Nanobody variants against a cyanobacterial DUF2442 protein

An isoleucine on a short helical stretch is the most distinctive residue of this site: a branched, nonpolar side chain with an aspartate on one side and a glutamate on the other. It belongs to a DUF2442 domain-containing protein from Cyanobacteriota, and the binder is a nanobody (VHH). Nothing here is measured, as both structures and outcomes come from prediction.

Target sequence: MEKCHDVQQIDFEGAVMILSVDNRRYLLPLSEVSPRLASAGDIERKAYRVSPSGYGIHWPILDEDLSIDGLLKLAEQLSQNRSNEGGFVTIE

Starting nanobody: EVQLVESGGGLVQPGGSLTLSCAASGSGFRIIIMAWYRQAPGKKRELVAEIFLSGRANYMDSVKGRFTISRDNAKNSVYLQMNSLRAEDTAVYYCAALGIDLSGKRELHWGQGTLVTVSS

Here is the predicted structure of the unmutated complex.
């Protein structure tokens, strides 16, 4: 059984995807998400469809498919990288 | 159903100017972004300029400073003022619009294209 998500909002500001899923908000650099989305105009980025169960997003013009679980995993990975960036002196 | 009709294409010499127009007609959709694309022979269709309901606009690098996109929200129309035209601007120009229907579904609509030829 595939996960279902409540995809509440998908927006784009500059080269960043703003994703609201399951009452949480994520900021994902498009260069990390998809080369097709990173090189696209805003009209192309905003022309998407969310699956009825909320497990995925499809961009017909770009022929791109991304899973919500995949995006959430990326967000977690990027959060870990930010912590590592600031934590090289935490061994005290 | 939304229909997009372009006009204003033609033959112009290098350094010349043209204004392209595109009018959206139809019902059942709210147009939120309008754009101009172009396609030269043997090349992929590329986004030239796009404009939001707010009037905020984005341009491809090679046309910045030469092209200006504008829109009239009351008429659902978009315009492209092309100045300082160059041979590489020769292409079929397409109007595009992103609409949202009453159920919130998003759909990208395309015009039939208008030819711009820049030649001495």
């Amino acid at each position: 059984m595939e996960k279902c998500h409540d995809v509440q909002q998908i927006d784009f500001e500059g080269a960043v995807m703003i994703l609201s899923v399951d009452n949480r908000r994520y900021l994902l650099p498009l260069s990390e998400v998809s080369p097709r989305l990173a090189s696209a105009g805003d009209i192309e980025r905003k022309a998407y469809r969310v699956s009825p169960s909320g497990y995925g997003i499809h961009w017909p013009i770009l022929d791109e498919d991304l899973s919500i679980d995949g995006l959430l995993k990326l967000a977690e990975q990027l959060s870990q990288n930010r912590s590592n960036e600031g934590g090289f002196v935490t061994i005290e | 159903e939304v229909q997009l009709v372009e006009s204003g294409g033609g033959l112009v010499q290098p350094g010349g100017s043209l204004t392209l127009s595109c009018a959206a007609s139809g019902s059942g959709f709210r147009i939120i972004i309008m754009a101009w694309y172009r396609q030269a022979p043997g090349k992929k269709r590329e986004l030239v300029a796009e404009i939001f309901l707010s009037g905020r606009a984005n341009y491809m690098d090679s046309v910045k400073g030469r092209f200006t996109i504008s829109r009239d929200n009351a008429k659902n129309s978009v315009y492209l003022q092309m100045n300082s035209l160059r041979a590489e601007d020769t292409a079929v120009y397409y109007c595009a619009a992103l609409g949202i229907d009453l159920s919130g579904k998003r759909e990208l609509h395309w015009g039939q294209g208008t030819l711009v030829t820049v030649s001495s």

Numbering is sequential along each chain and follows no antibody scheme. That isoleucine is target Ile43, and in the starting model it is surrounded by binder Ile33, Ala35, Tyr37, Leu47, Leu98 and Leu108. The binder's CDR2 faces target Asp42, while CDR3 reaches target Lys46, Ala47, Tyr48 and Ile61. All mutations are in the binder, and each mutant is built on and compared with the best design so far.

1. The pair p.Leu53Glu (CDR2) and p.Leu108Ile (CDR3) is computed to be strongly unfavorable. Leu53 has no consistent partner, whereas Leu108 lies against target Ile43 and Ile61. The mutant cannot be placed reliably on the target, so there are no new contacts to read, and this result cannot separate the two mutations.

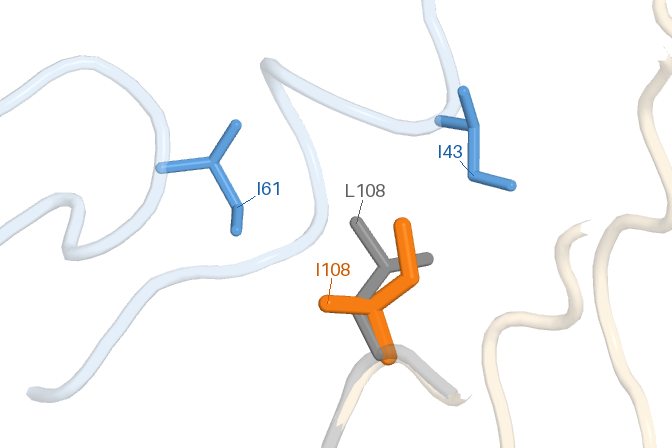
Close-up of p.Leu108Ile laid onto the earlier pose, with the old side chain gray, the new one orange, and target Ile43 and Ile61 blue. Only one of the repeated predictions is pictured each time, with dashes for its possible hydrogen bonds; the text counts only contacts that most of the models share.

2. In CDR2, p.Glu50Asn comes out far behind in the prediction. Glu50 touches target Gly41 and Asp42 and hydrogen bonds to the backbone of Asp42 and Ile43. Asparagine removes a negative charge close to Asp42, yet no dependable pose emerges. The shorter side chain probably misses the backbone bonds, which seem to outweigh the repulsion.

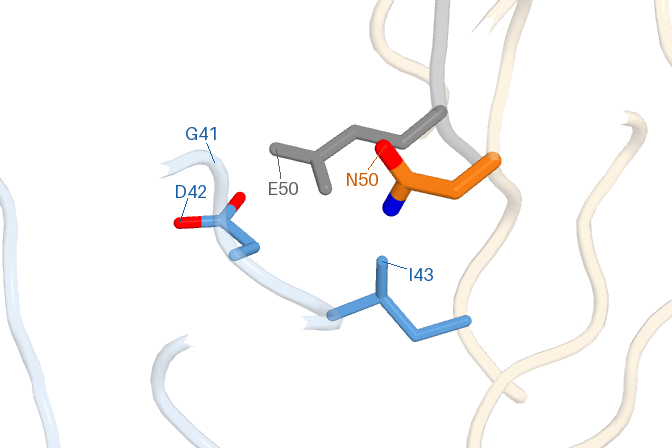
The p.Glu50Asn mutation beside target Gly41, Asp42 and Ile43.

3. Combining p.Glu50Val with p.Arg106Phe is predicted to be highly deleterious. Arg106, in CDR3, hydrogen bonds to the backbone of target Lys46 and rests against target Tyr48. Neither new side chain can form the hydrogen bonds of the one it replaces, so either could account for the poorly defined complex.

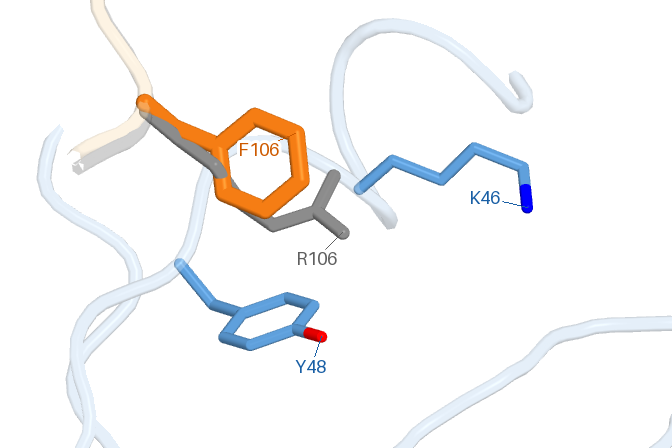
The p.Arg106Phe mutation overlaid on the earlier pose, with target Lys46 and Tyr48.

4. The calculation heavily disfavors p.Ile33Leu together with p.Glu50Asn. Ile33, in CDR1, contacts target Ile43 and Lys46, but where leucine would sit is uncertain. Since Asn50 alone already does badly, this says little about Leu33.

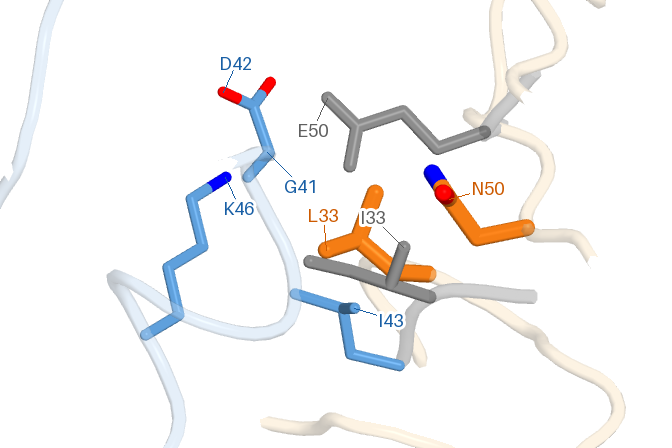
Both p.Glu50Asn and p.Ile33Leu, with target Gly41, Asp42, Ile43 and Lys46.

5. With p.Phe52Leu in CDR2, the design comes out far ahead in the prediction. Phenylalanine and leucine both lie against target Asp42, so the contacts do not explain the gain. A smaller, more flexible side chain may fit more easily where binder Glu50, Arg56 and Asn58 also converge on that aspartate. This becomes the best design so far, and Leu52 is carried forward.

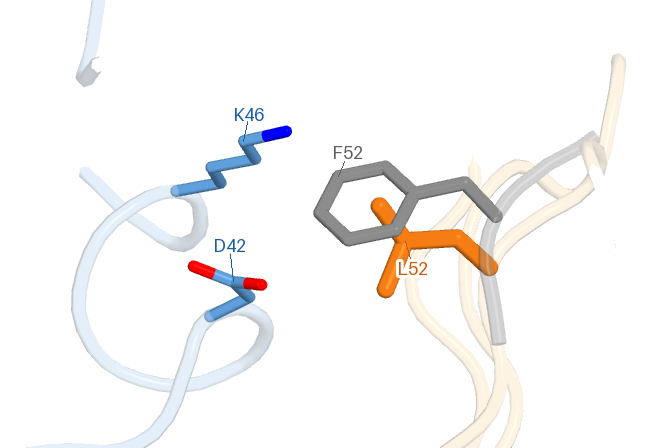
The p.Phe52Leu mutation with target Asp42 and Lys46.

6. The double mutant p.Ile33Leu and p.Leu98Met is computed to be very unfavorable. Ile33 now touches target Asp42 as well as Ile43 and Lys46, and Leu98 in CDR3 covers target Ile43, Lys46 and Ala47. Both replacements are hydrophobic, yet the nanobody finds no clear placement. Shape may therefore matter at one or both positions.

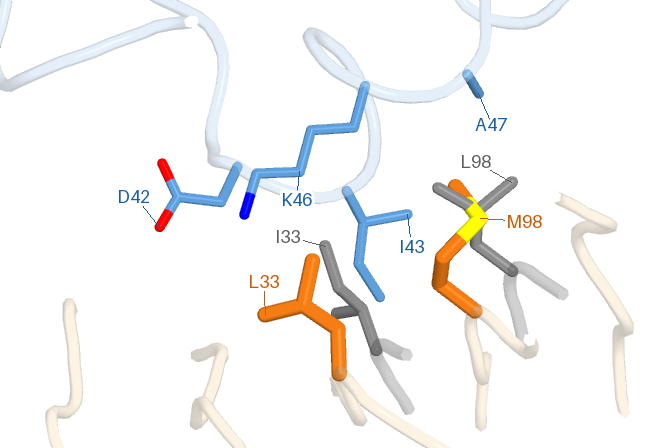
Both p.Leu98Met and p.Ile33Leu, with target Asp42, Ile43, Lys46 and Ala47.

7. Together, p.Leu52Ile and p.Arg106Glu fall far behind in the prediction. Leu52 adjoins target Asp42, and Arg106 now hydrogen bonds to target Tyr48 as well as the Lys46 backbone. One mutation moves a branch point and the other reverses a charge. The pose is unreliable, and their shares of the loss are unknown.

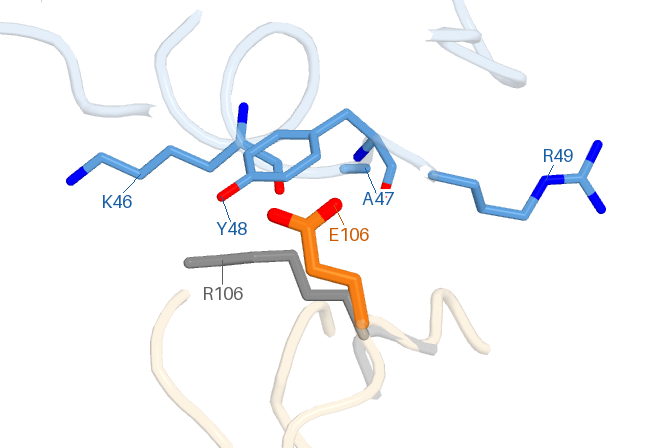
The p.Arg106Glu mutation on the earlier pose, with target Lys46, Ala47, Tyr48 and Arg49.

8. On its own, p.Leu108Ile is strongly disfavored by the calculation. Leu108 spans target Ile43 and Ile61, and the mutant gives no trustworthy contacts for comparison. Isoleucine branches closer to the backbone, which might disturb CDR3 in this particular sequence background.

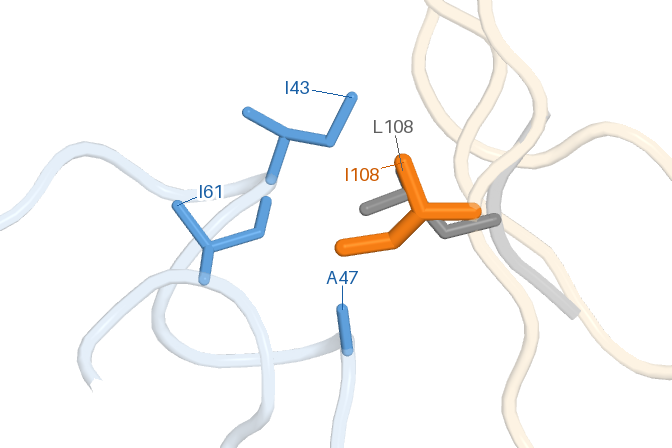
The p.Leu108Ile mutation on the earlier pose, near target Ile43, Ala47 and Ile61.

9. In CDR1, p.Ile33Lys is predicted to be severely deleterious. Ile33 offers a nonpolar surface to target Asp42, Ile43 and Lys46, and with lysine the complex is ill defined. Although the target has acidic residues nearby, a positive charge here would probably be partly buried against Ile43 and close to the like charge of Lys46.

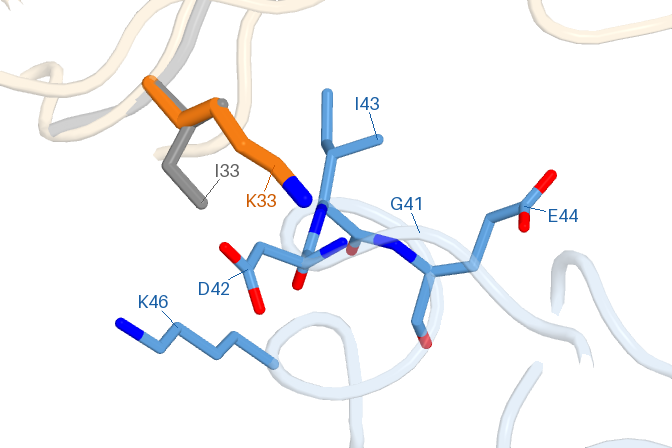
The p.Ile33Lys mutation on the earlier pose, with target Gly41, Asp42, Ile43, Glu44 and Lys46.

10. The pair p.Leu53Glu and p.Leu108Ile, now on the Leu52 background, is computed to be favorable. Ile108 meets target Ile43 and Ile61 as leucine does, and Glu53 has no lasting target contact. Binder Arg56 comes near the like charge of target Lys46, which hardly explains a gain. Comparison with mutant 8 shows that Glu53 helps when Ile108 is present, perhaps through loop conformation or overall charge. Comparison with mutant 1 shows that the pair's effect depends on position 52. Both mutations join the best design so far.

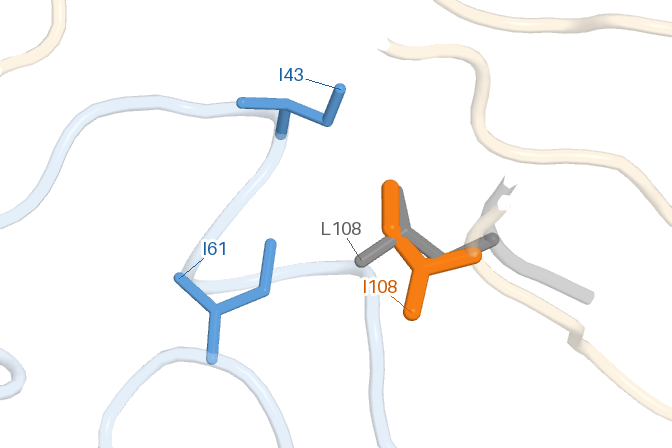
The p.Leu108Ile mutation with target Ile43 and Ile61.

11. The prediction puts p.Arg106Gln far behind. Arg106 still hydrogen bonds to the target's Lys46 backbone and Tyr48, while the mutant has no settled pose. Glutamine can donate hydrogen bonds too, but it is shorter and uncharged and may be unable to reach both partners.

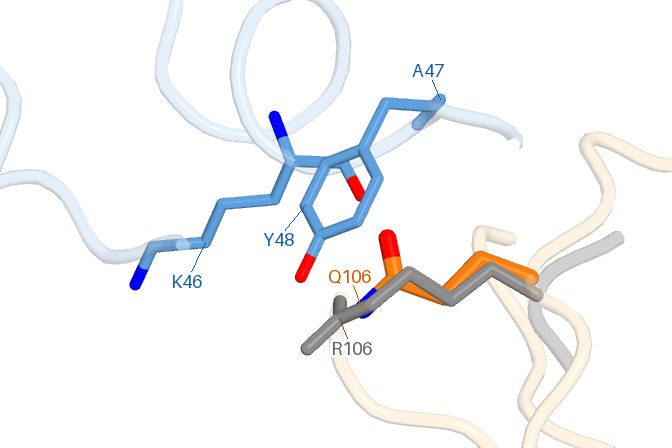
The p.Arg106Gln mutation on the earlier pose, with target Lys46, Ala47 and Tyr48.

12. In CDR3, p.Leu98Val is heavily disfavored by the calculation. Leucine fits against target Ile43, Lys46 and Ala47, and with valine the binder's position becomes uncertain. Being one carbon shorter, valine plausibly leaves a gap in this nonpolar patch.

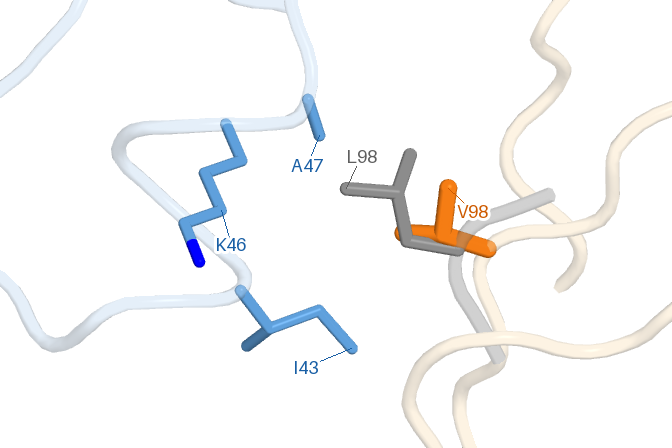
The p.Leu98Val mutation with target Ile43, Lys46 and Ala47.

13. Pairing p.Ala35Val (CDR1) with p.Ala96Phe (CDR3) is predicted to be strongly deleterious. Ala35 sits directly against target Ile43, and Ala96 only grazes it. No reliable complex results. Both mutations add bulk, so one or both may fill the space that Ile43 needs.

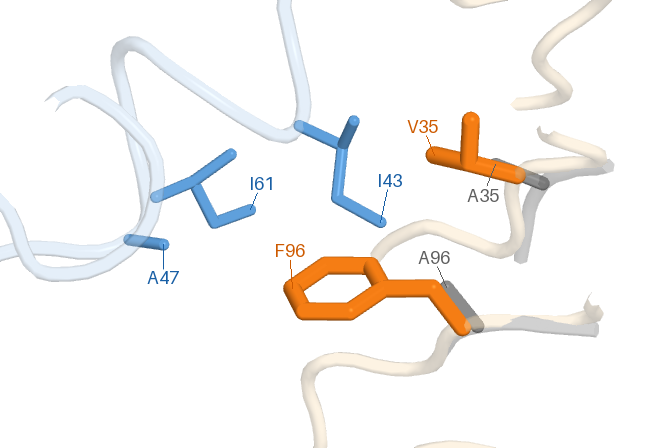
Both p.Ala96Phe and p.Ala35Val on the earlier pose, with target Ile43, Ala47 and Ile61.

14. The mutation p.Ile108Val is predicted to be about neutral. Valine keeps the contact with target Ile61 and gives up the one with target Ile43. That contact appears dispensable, perhaps because other binder residues still enclose Ile43. The best design so far keeps Ile108.

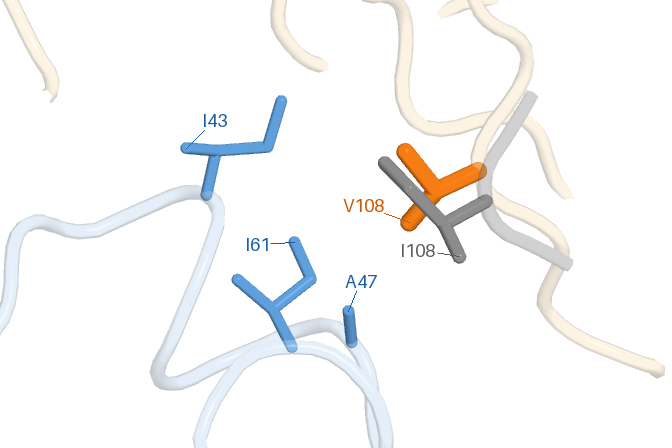
The p.Ile108Val mutation with target Ile43, Ala47 and Ile61.

15. With p.Arg106Val, the computed effect is very unfavorable. Valine's side chain cannot reproduce arginine's hydrogen bonds to target Lys46 and Tyr48, and it is probably too short to lie along the tyrosine. The mutant has no convincing placement.

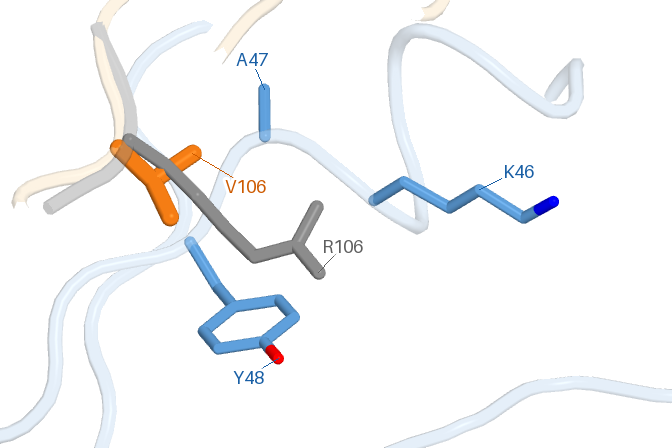
The p.Arg106Val mutation on the earlier pose, beside target Lys46, Ala47 and Tyr48.

16. At the same position, p.Arg106Tyr comes out behind in the prediction. Tyrosine stays against target Tyr48 but loses the hydrogen bonds to it and to the target's Lys46 backbone. Binder Ile33 also loses touch with Lys46, and binder Arg56 is no longer near that lysine's charge. The retained packing may explain why the loss is milder than with glutamine or valine.

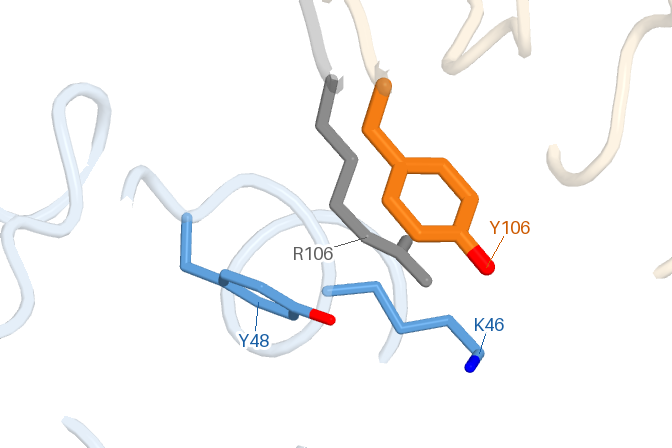
The p.Arg106Tyr mutation with target Lys46 and Tyr48.

17. The calculation strongly disfavors p.Ile33Tyr. Isoleucine nestles among target Asp42, Ile43 and Lys46, whereas the tyrosine mutant cannot be positioned with confidence. A rigid aromatic ring is likely too large for that space.

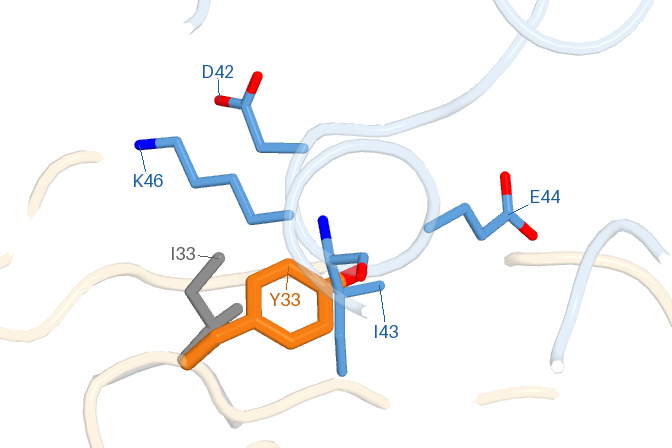
The p.Ile33Tyr mutation on the earlier pose, with target Asp42, Ile43, Glu44 and Lys46.

18. The combination of p.Ala35Tyr and p.Arg56His is computed to be highly unfavorable. Ala35 borders target Ile43, and Arg56 in CDR2 forms a salt bridge with target Asp42. Tyrosine could crowd the isoleucine, while the shorter, mostly neutral histidine would probably give up the bridge. The pose is unresolved, and neither mutation is tested alone.

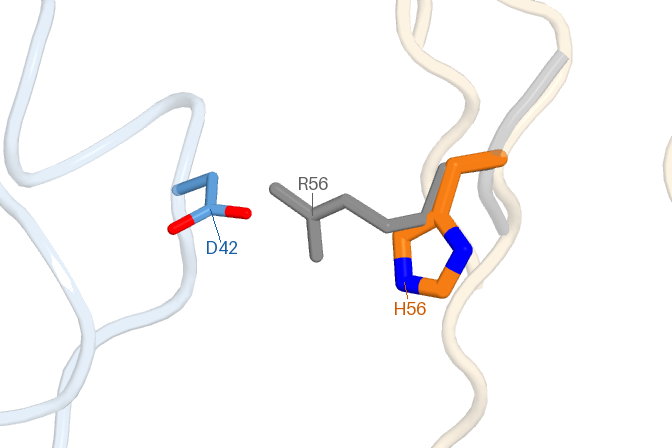
The p.Arg56His mutation on the earlier pose, with target Asp42.

19. As a single mutation, p.Arg106Glu lands far behind in the prediction. Arginine donates a hydrogen bond to the backbone of target Lys46 and also engages target Tyr48. A carboxylate cannot donate to a backbone carbonyl and would tend to repel it, which may be why no well-defined complex appears.

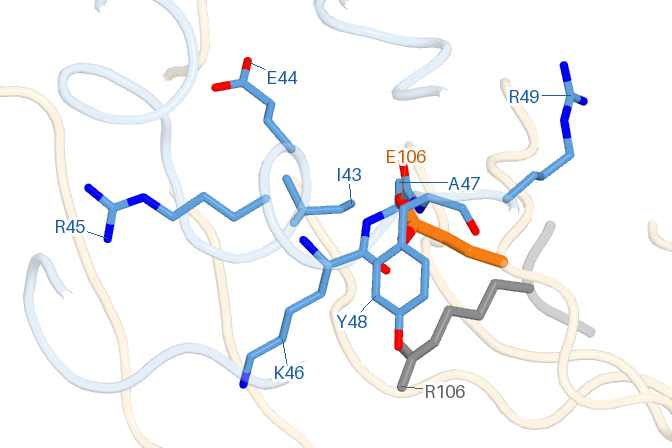
The p.Arg106Glu mutation on the earlier pose, with target residues Ile43 through Arg49.

The best design overall is mutant 10, which carries p.Phe52Leu, p.Leu53Glu and p.Leu108Ile. It comes out far ahead of the start in the prediction, and its interface is modelled with moderate confidence.

Final nanobody: EVQLVESGGGLVQPGGSLTLSCAASGSGFRIIIMAWYRQAPGKKRELVAEILESGRANYMDSVKGRFTISRDNAKNSVYLQMNSLRAEDTAVYYCAALGIDLSGKREIHWGQGTLVTVSS

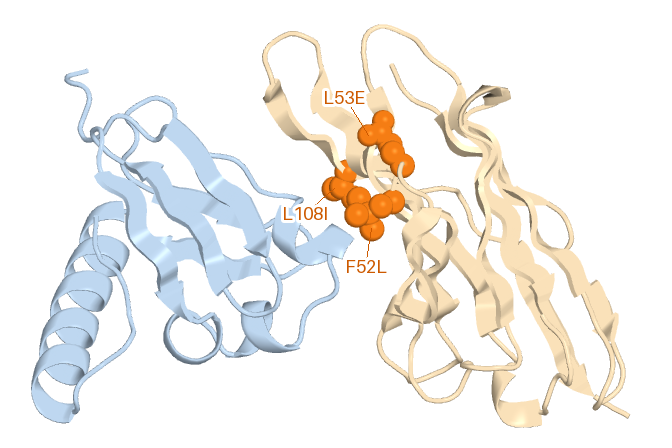
The whole final complex, with the target pale blue, the binder pale orange, and side chains that differ from the start as orange spheres.

The predictions favor a closely fitted nonpolar pocket around target Ile43, built from binder Ile33, Ala35, Tyr37, Leu47 and Leu98. Isoleucine suits position 33, leucine suits 98, and 35 and 96 are probably best left small. Binder position 108 joins Trp110 against target Ile61 and accepts isoleucine or valine in the final background.

Around that pocket, they favor polar side chains long enough to reach the target's backbone: binder Glu50 for Asp42 and Ile43, and binder Arg106 for Lys46, with Tyr48 alongside. The modelled interface also keeps binder Arg56 and Asn58 on target Asp42, and a hydrogen bond from binder Tyr37 to target Glu44. In CDR2, leucine is preferred over phenylalanine at 52, and Glu53 helps in the company of Leu52 and Ile108.

The calculations argue against a charge or a ring at binder position 33, shorter side chains at 50 or 98, and replacing Arg106. They also suggest judging even conservative mutations in the sequence where they will be used, since the same pair can fall behind in one background and come out ahead in another.